# A nanobody against a Kurthia DUF4440 domain-containing protein

On this Kurthia DUF4440 domain-containing protein, the nanobody covers a helix, neighboring strands and a proline-containing loop, a surface of aromatic and aliphatic patches among charged residues. All structures and binding effects here come from prediction, not measurement.

Target sequence: MMQIYDLEMRLQDYVYDEFDQMMDEDFIEFGTIGTQYTKQDQLNAIGKESPPTERFFRVEDYEERFVDESVILVTYKTTNILTKQQALRSSIWRKKEKDWKLFFHQGTLIK

Starting binder: DVQLQASGGGSVQAGGSLRLSCVASQNLDEFISLGWYRQVPGSQRERVALILRDRIYYAGSVEGRFTISRDNAKNSIYLQMNNLKPEDSAVYYCRAVGTGDYWGQGTQVTVSS

Here is the predicted structure of the unmutated complex.
């Protein structure tokens, strides 16, 4: 049973208000080439314009692992359909009050 | 500091094509999003196309006619513009957003009927 799958996939729709609501204020991402991004960096890049029209990635090997009752580690592989680049990805979600918040994300390029 | 150099604008008759180019001073993978915007005098800049991670967006008015793409080896972002209409006339700006927010200097596109 996958508790976070829909949330992780919805983040990848990059709808500003949803992304803002689902990201922890202390969110950090390590990009695939070593750059560190904050929540504000993500929101600035997304912008408030209309939602995405098409996905250009494929998700495989999705798994969830409860670290404890309020912390889930998510791992999966993506293939970018446009560039064919693959990456292994990890996310940490933590529960704050009644909501799951994205706390950390990292992508690592597959060579 | 990041620099973006836009080029490829010009004058064309309606129905024609143009390809815009934007060369970044660093690896494109350092950015979260890469896009093209346009502006007509007296109006706000409008997003035309965006690459956001593994997603691509187009404004409804250009969908099916314009294609955004990137070439990491050349640090370049492109906008292929087909079946151009007079209402596509504008200054086109490339944009790259990561830890900073950077804009090219713009390139004029003029489409005559």

Numbering is sequential along each chain, not an antibody scheme. Each mutant is built on and compared with the reference, the best binder so far.

## CDR2 and its flanking loops

Once L52R + T99K is introduced, the binder is predicted to bind more loosely. Binder K99 adds a salt bridge to target D41, but R52 loses leucine's contact with target A45, and binder R53 loses its hydrogen bond to target Q42. A charge at 52 may suit this hydrophobic patch poorly.

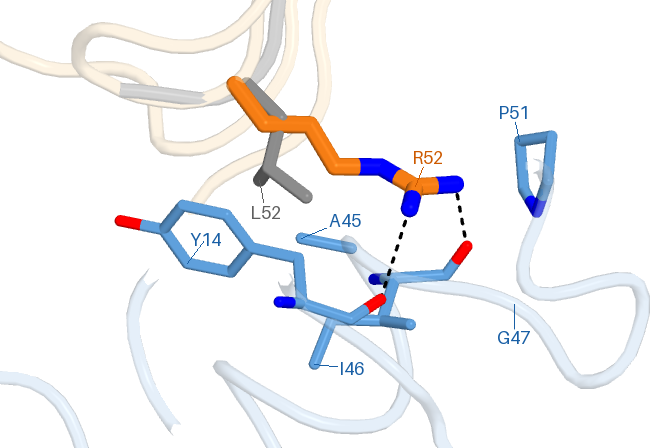
L52R near target Y14, A45 and I46, with the old side chain gray, the new orange and target residues blue. Only one of the repeated predictions is pictured each time, with dashes for its possible hydrogen bonds; the text goes by what most predictions agree on, which may be fewer bonds.

Modeling suggests that F31L + D54V costs much of the affinity. In the reference, binder D54 rests against target F57 and hydrogen-bonds to target N80, while binder F31 only grazes the target. The mutant cannot be placed reliably, so its contacts offer no explanation.

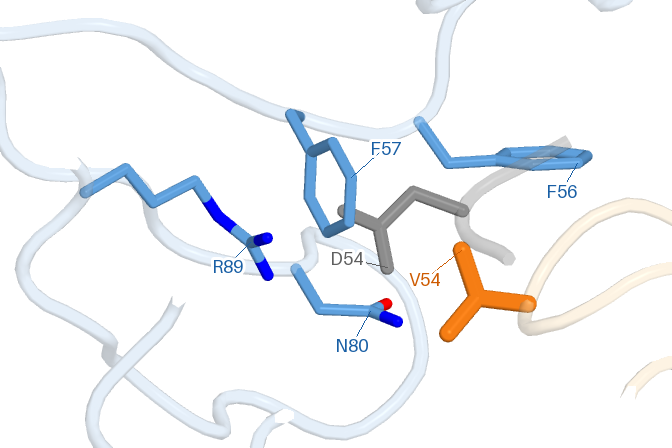
D54V beside target F56, F57 and N80.

I56Y + Y57D leaves predicted affinity about unchanged. Binder Y56 settles against target L82, while D57 keeps tyrosine's contact with target P52 but gives up P51. Packing gained at one position may offset packing lost at the other.

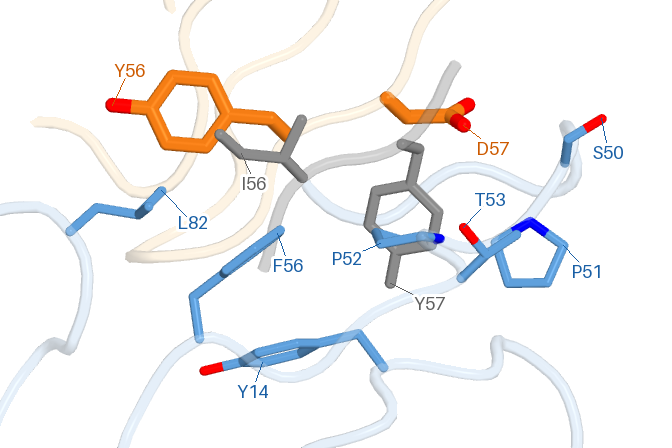
I56Y + Y57D near target P51, P52 and L82.

With E30S + Y57I, the binder is expected to bind much as before. Binder S30 loses contact with target I33 but keeps the backbone hydrogen bond to target Y37, which needs no particular side chain. Binder I57 meets the loop at target P51 and T53.

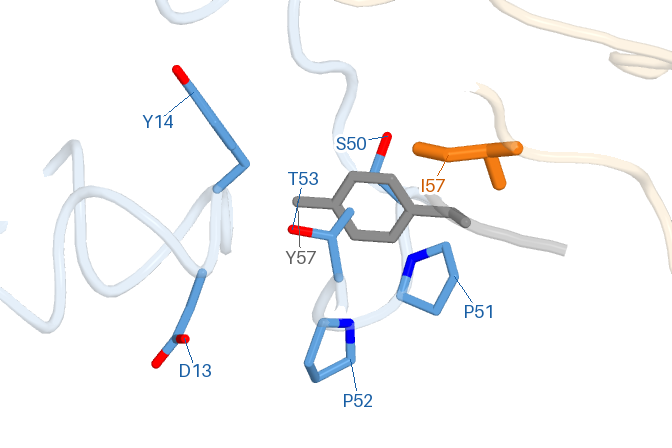
Y57I beside target P51, P52 and T53.

Modeling suggests that L50M + Y57R roughly preserves affinity. Binder M50, like leucine, only brushes the target helix, and R57 trades contact with target P52 for a hydrogen bond to the target S50 backbone. Binder D54 loses its bond to target N80, which therefore looks dispensable.

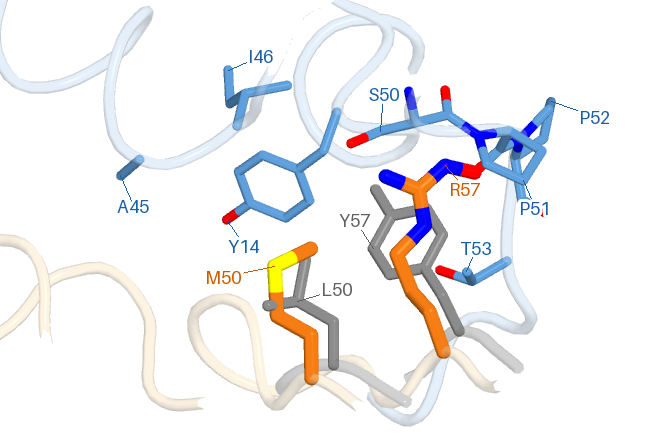
L50M + Y57R near target I46, S50 and P51.

L50R + L52Y sharply lowers predicted affinity. No dependable pose emerges. Both original leucines lie near target A45 and I46, where a charge or a bulky ring could disrupt nonpolar packing, but their effects cannot be separated.

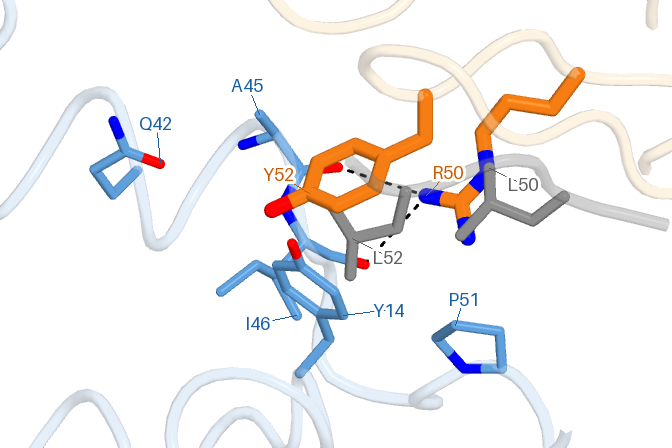
L50R + L52Y around target Y14, A45 and I46.

Once D54P + R95F is in place, modeled binding is far looser, and the binder's placement is uncertain. Proline constrains the CDR2 backbone beside target F57, while phenylalanine removes a charge at the fringe near target N44. Either could be responsible.

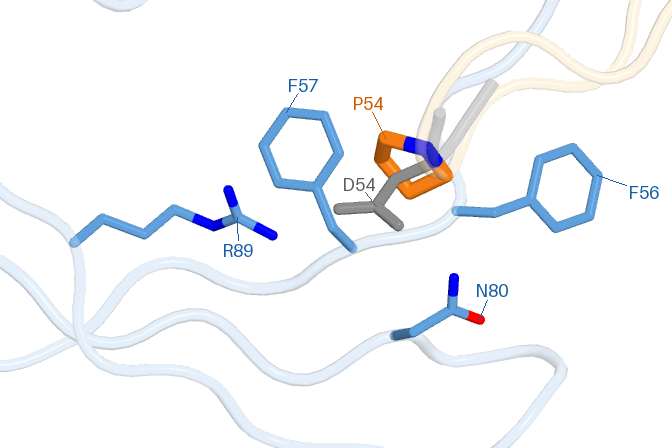
D54P laid onto the reference pose, near target F56, F57 and N80.

## The target helix and the loops around it

Modeling suggests a large loss of affinity with I32F + Y57H, and gives no trustworthy pose. In the reference, binder I32 nestles among target Y37, D41, Q42 and A45. Since position 57 tolerates several replacements, crowding by F32 is the likelier cause, though it is not isolated.

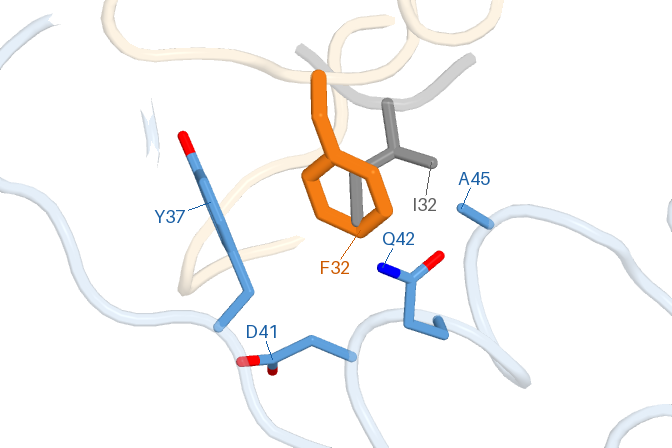
I32F among target Y37, D41, Q42 and A45.

R55F + G98T greatly reduces computed affinity. Binder F55 still touches target Y14 but cannot make arginine's hydrogen bond to the target Q12 backbone. Binder T98 stays peripheral, and binder S33 loses its bond to target A45. New polar contacts elsewhere apparently do not compensate.

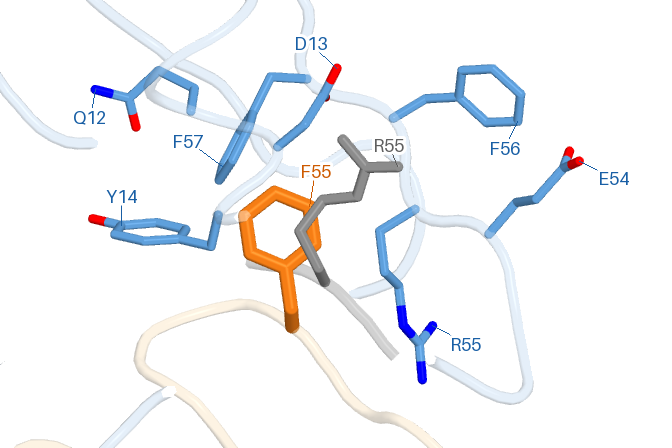
R55F near target Q12, Y14 and F57.

With S33R + I56F, the binder is predicted to hold the target more loosely. Binder R33 bonds to the backbone of target A45 and I46, and binder F56 meets target F56 and L82. However, binder I32 and V97 lose contact with target D41 and N44, respectively, suggesting a poorer seat on the helix.

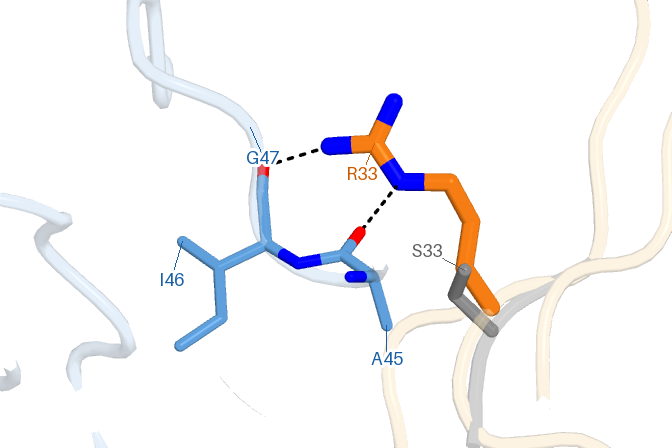
S33R beside target A45, I46 and G47.

Modeling suggests that D29Y + Y57F retains about the same affinity. Binder Y29 extends from target I33 to T32 without evident benefit. Binder F57 covers target P51 and P52 as tyrosine does, so the hydroxyl appears unnecessary.

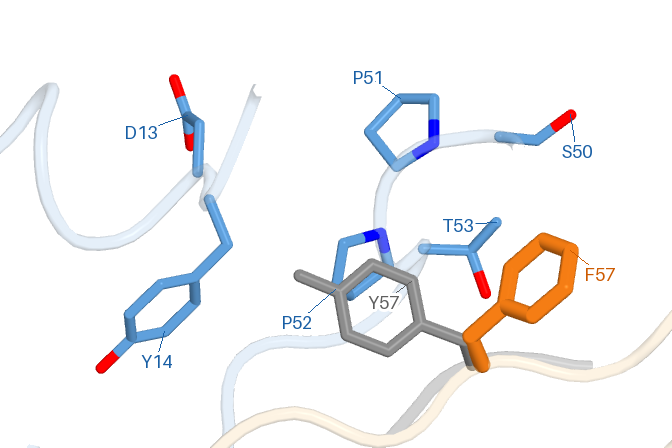
Y57F beside target P51 and P52.

R55D + T99N cuts predicted affinity steeply, leaving no reliable pose. Aspartate cannot donate arginine's hydrogen bond to the target Q12 backbone and may repel target E54. Asparagine may also disturb the packing of binder position 99 against target Y37.

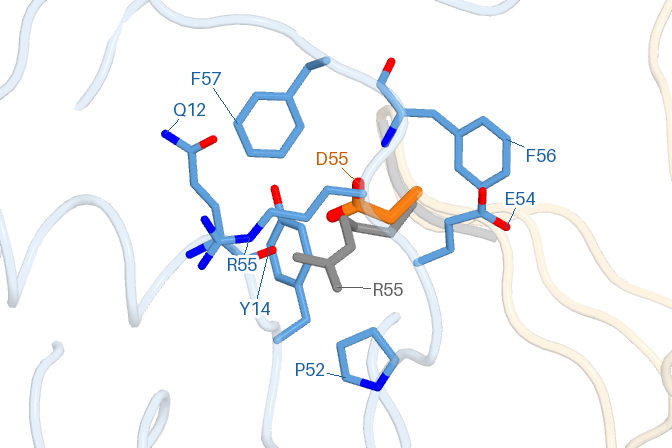
R55D laid onto the reference pose, near target Q12, Y14 and E54.

Once R53N + R55K is introduced, expected binding is much weaker, with no settled placement. Binder R53 normally forms a salt bridge with target E29 and a hydrogen bond with target Q42. Short, neutral asparagine probably cannot replace it, and lysine at 55 keeps arginine's charge but not its bonding geometry.

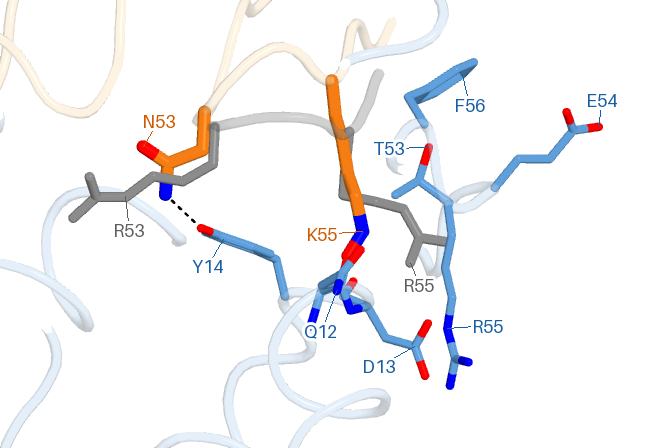
R53N + R55K near target Q12, D13 and Y14.

Modeling suggests that affinity holds about steady with L50Y + R55H. Binder Y50 remains marginal, while H55 keeps the hydrogen bond to the target Q12 backbone and the contact with target Y14. A suitably placed donor may thus matter more at 55 than positive charge.

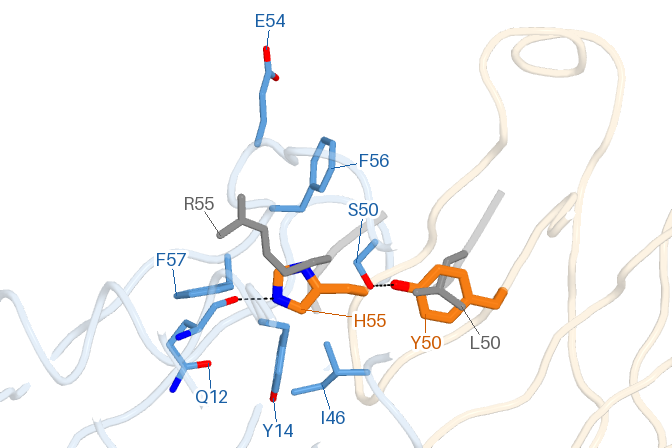
L50Y + R55H near target Q12, Y14 and I46.

## The target strands and the proline loop

L52V + D54I lowers predicted affinity. The shorter binder V52 no longer reaches target A45, and I54 lies against target F56 and F57 but loses target N80. Reduced reach at 52 or awkward branching at 54 could explain the decline.

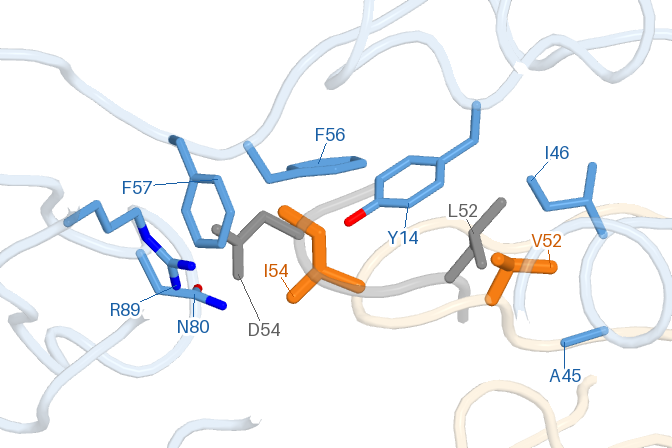
L52V + D54I near target A45, F56, F57 and N80.

With E30Y + Y57W, the binder is predicted to bind more tightly, and this mutant becomes the reference. Binder Y30 keeps its contacts with target I33 and Y37 and adds T35. Binder W57 still covers the target prolines and adds a hydrogen bond to the target S50 backbone, pairing a broad ring with a donor. Either mutation may drive the gain, which comes despite binder D54 losing its bond to target N80.

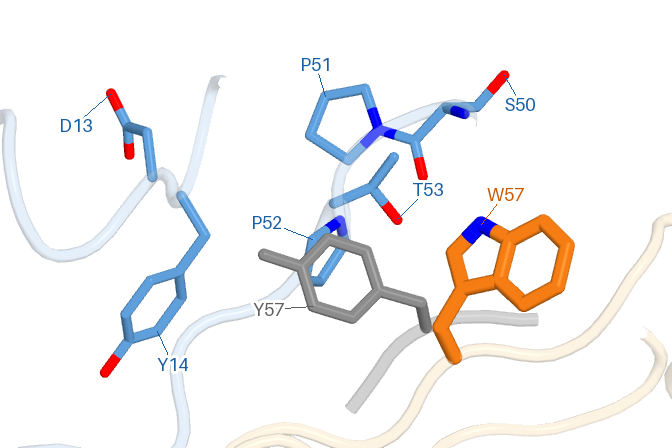
Y57W beside target S50, P51 and P52.

Modeling suggests that Y30R + D54A gains affinity, making it the reference, with W57 carried forward. Binder R30 preserves tyrosine's contacts. Binder A54 stays against target F57 and gains a backbone-to-backbone hydrogen bond with target F56, while binder R55 gains a salt bridge to target D13. A small, neutral residue at 54 may let CDR2 settle closer, though R30 could contribute too.

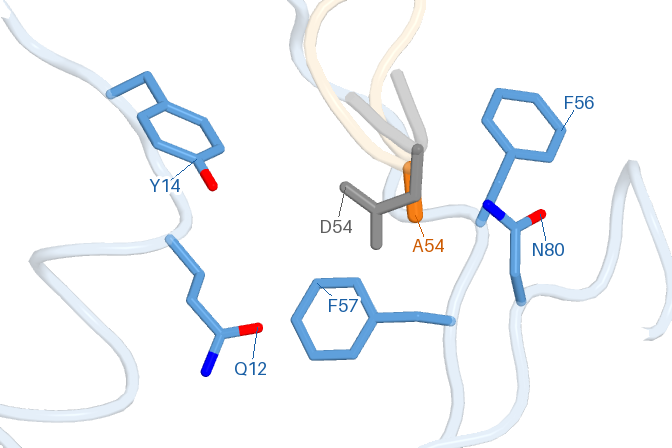
D54A near target F56, F57 and N80.

W57L + R95N lowers computed affinity substantially, so the reference stands. Binder L57 touches the target prolines but loses tryptophan's hydrogen bonding to target S50. Binder N95 has no stable target contact, and binder S33 lets go of target A45. The loss may reflect changes at both loop and helix.

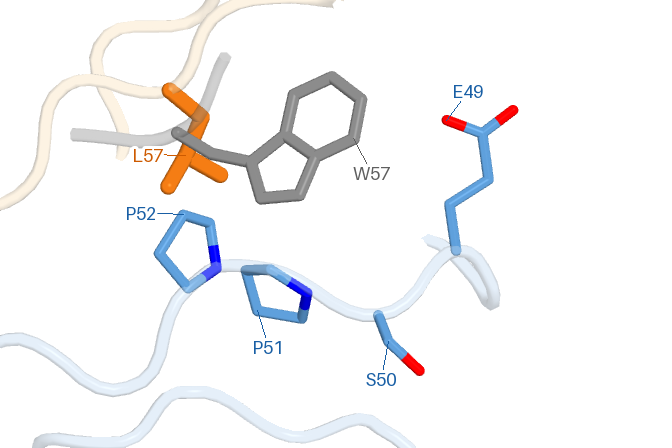
W57L beside target S50, P51 and P52.

## The whole interface

The best design carries E30R + D54A + Y57W relative to the start. It is predicted to bind far better, with a confidently modeled interface.

Final binder: DVQLQASGGGSVQAGGSLRLSCVASQNLDRFISLGWYRQVPGSQRERVALILRARIWYAGSVEGRFTISRDNAKNSIYLQMNNLKPEDSAVYYCRAVGTGDYWGQGTQVTVSS

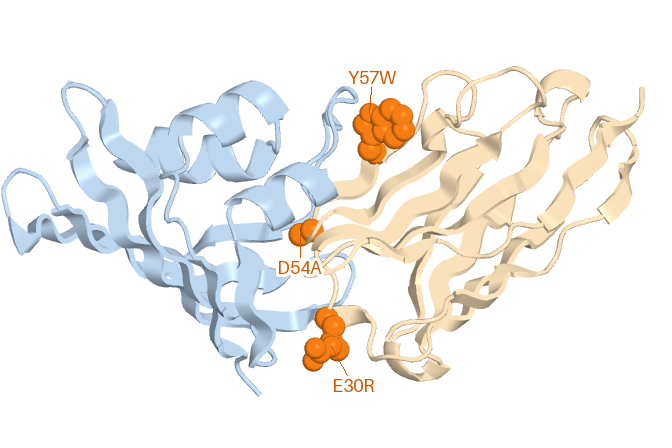
The final complex, with the target pale blue, the binder pale orange and the side chains of E30R + D54A + Y57W as orange spheres.

The predictions favor a binder that meets the target helix with aliphatic I32 and L52 and a small S33, and keeps R53 paired with target E29. Position 55 appears to need a donor for the target Q12 backbone, with arginine or histidine serving. They also favor a long side chain at 30 across target I33 and T35, alanine at 54, and tryptophan at the otherwise tolerant position 57. Binder R47, V97 and T99 supply supporting contacts.

The predictions disfavor bulk at 32 or 33, replacing L52 or R53, branched residues or proline at 54, and phenylalanine, aspartate or lysine at 55. R95 is worth keeping despite its slight contact, as both mutants replacing it fare badly. All mutations come in pairs, so these single-position preferences remain inferences.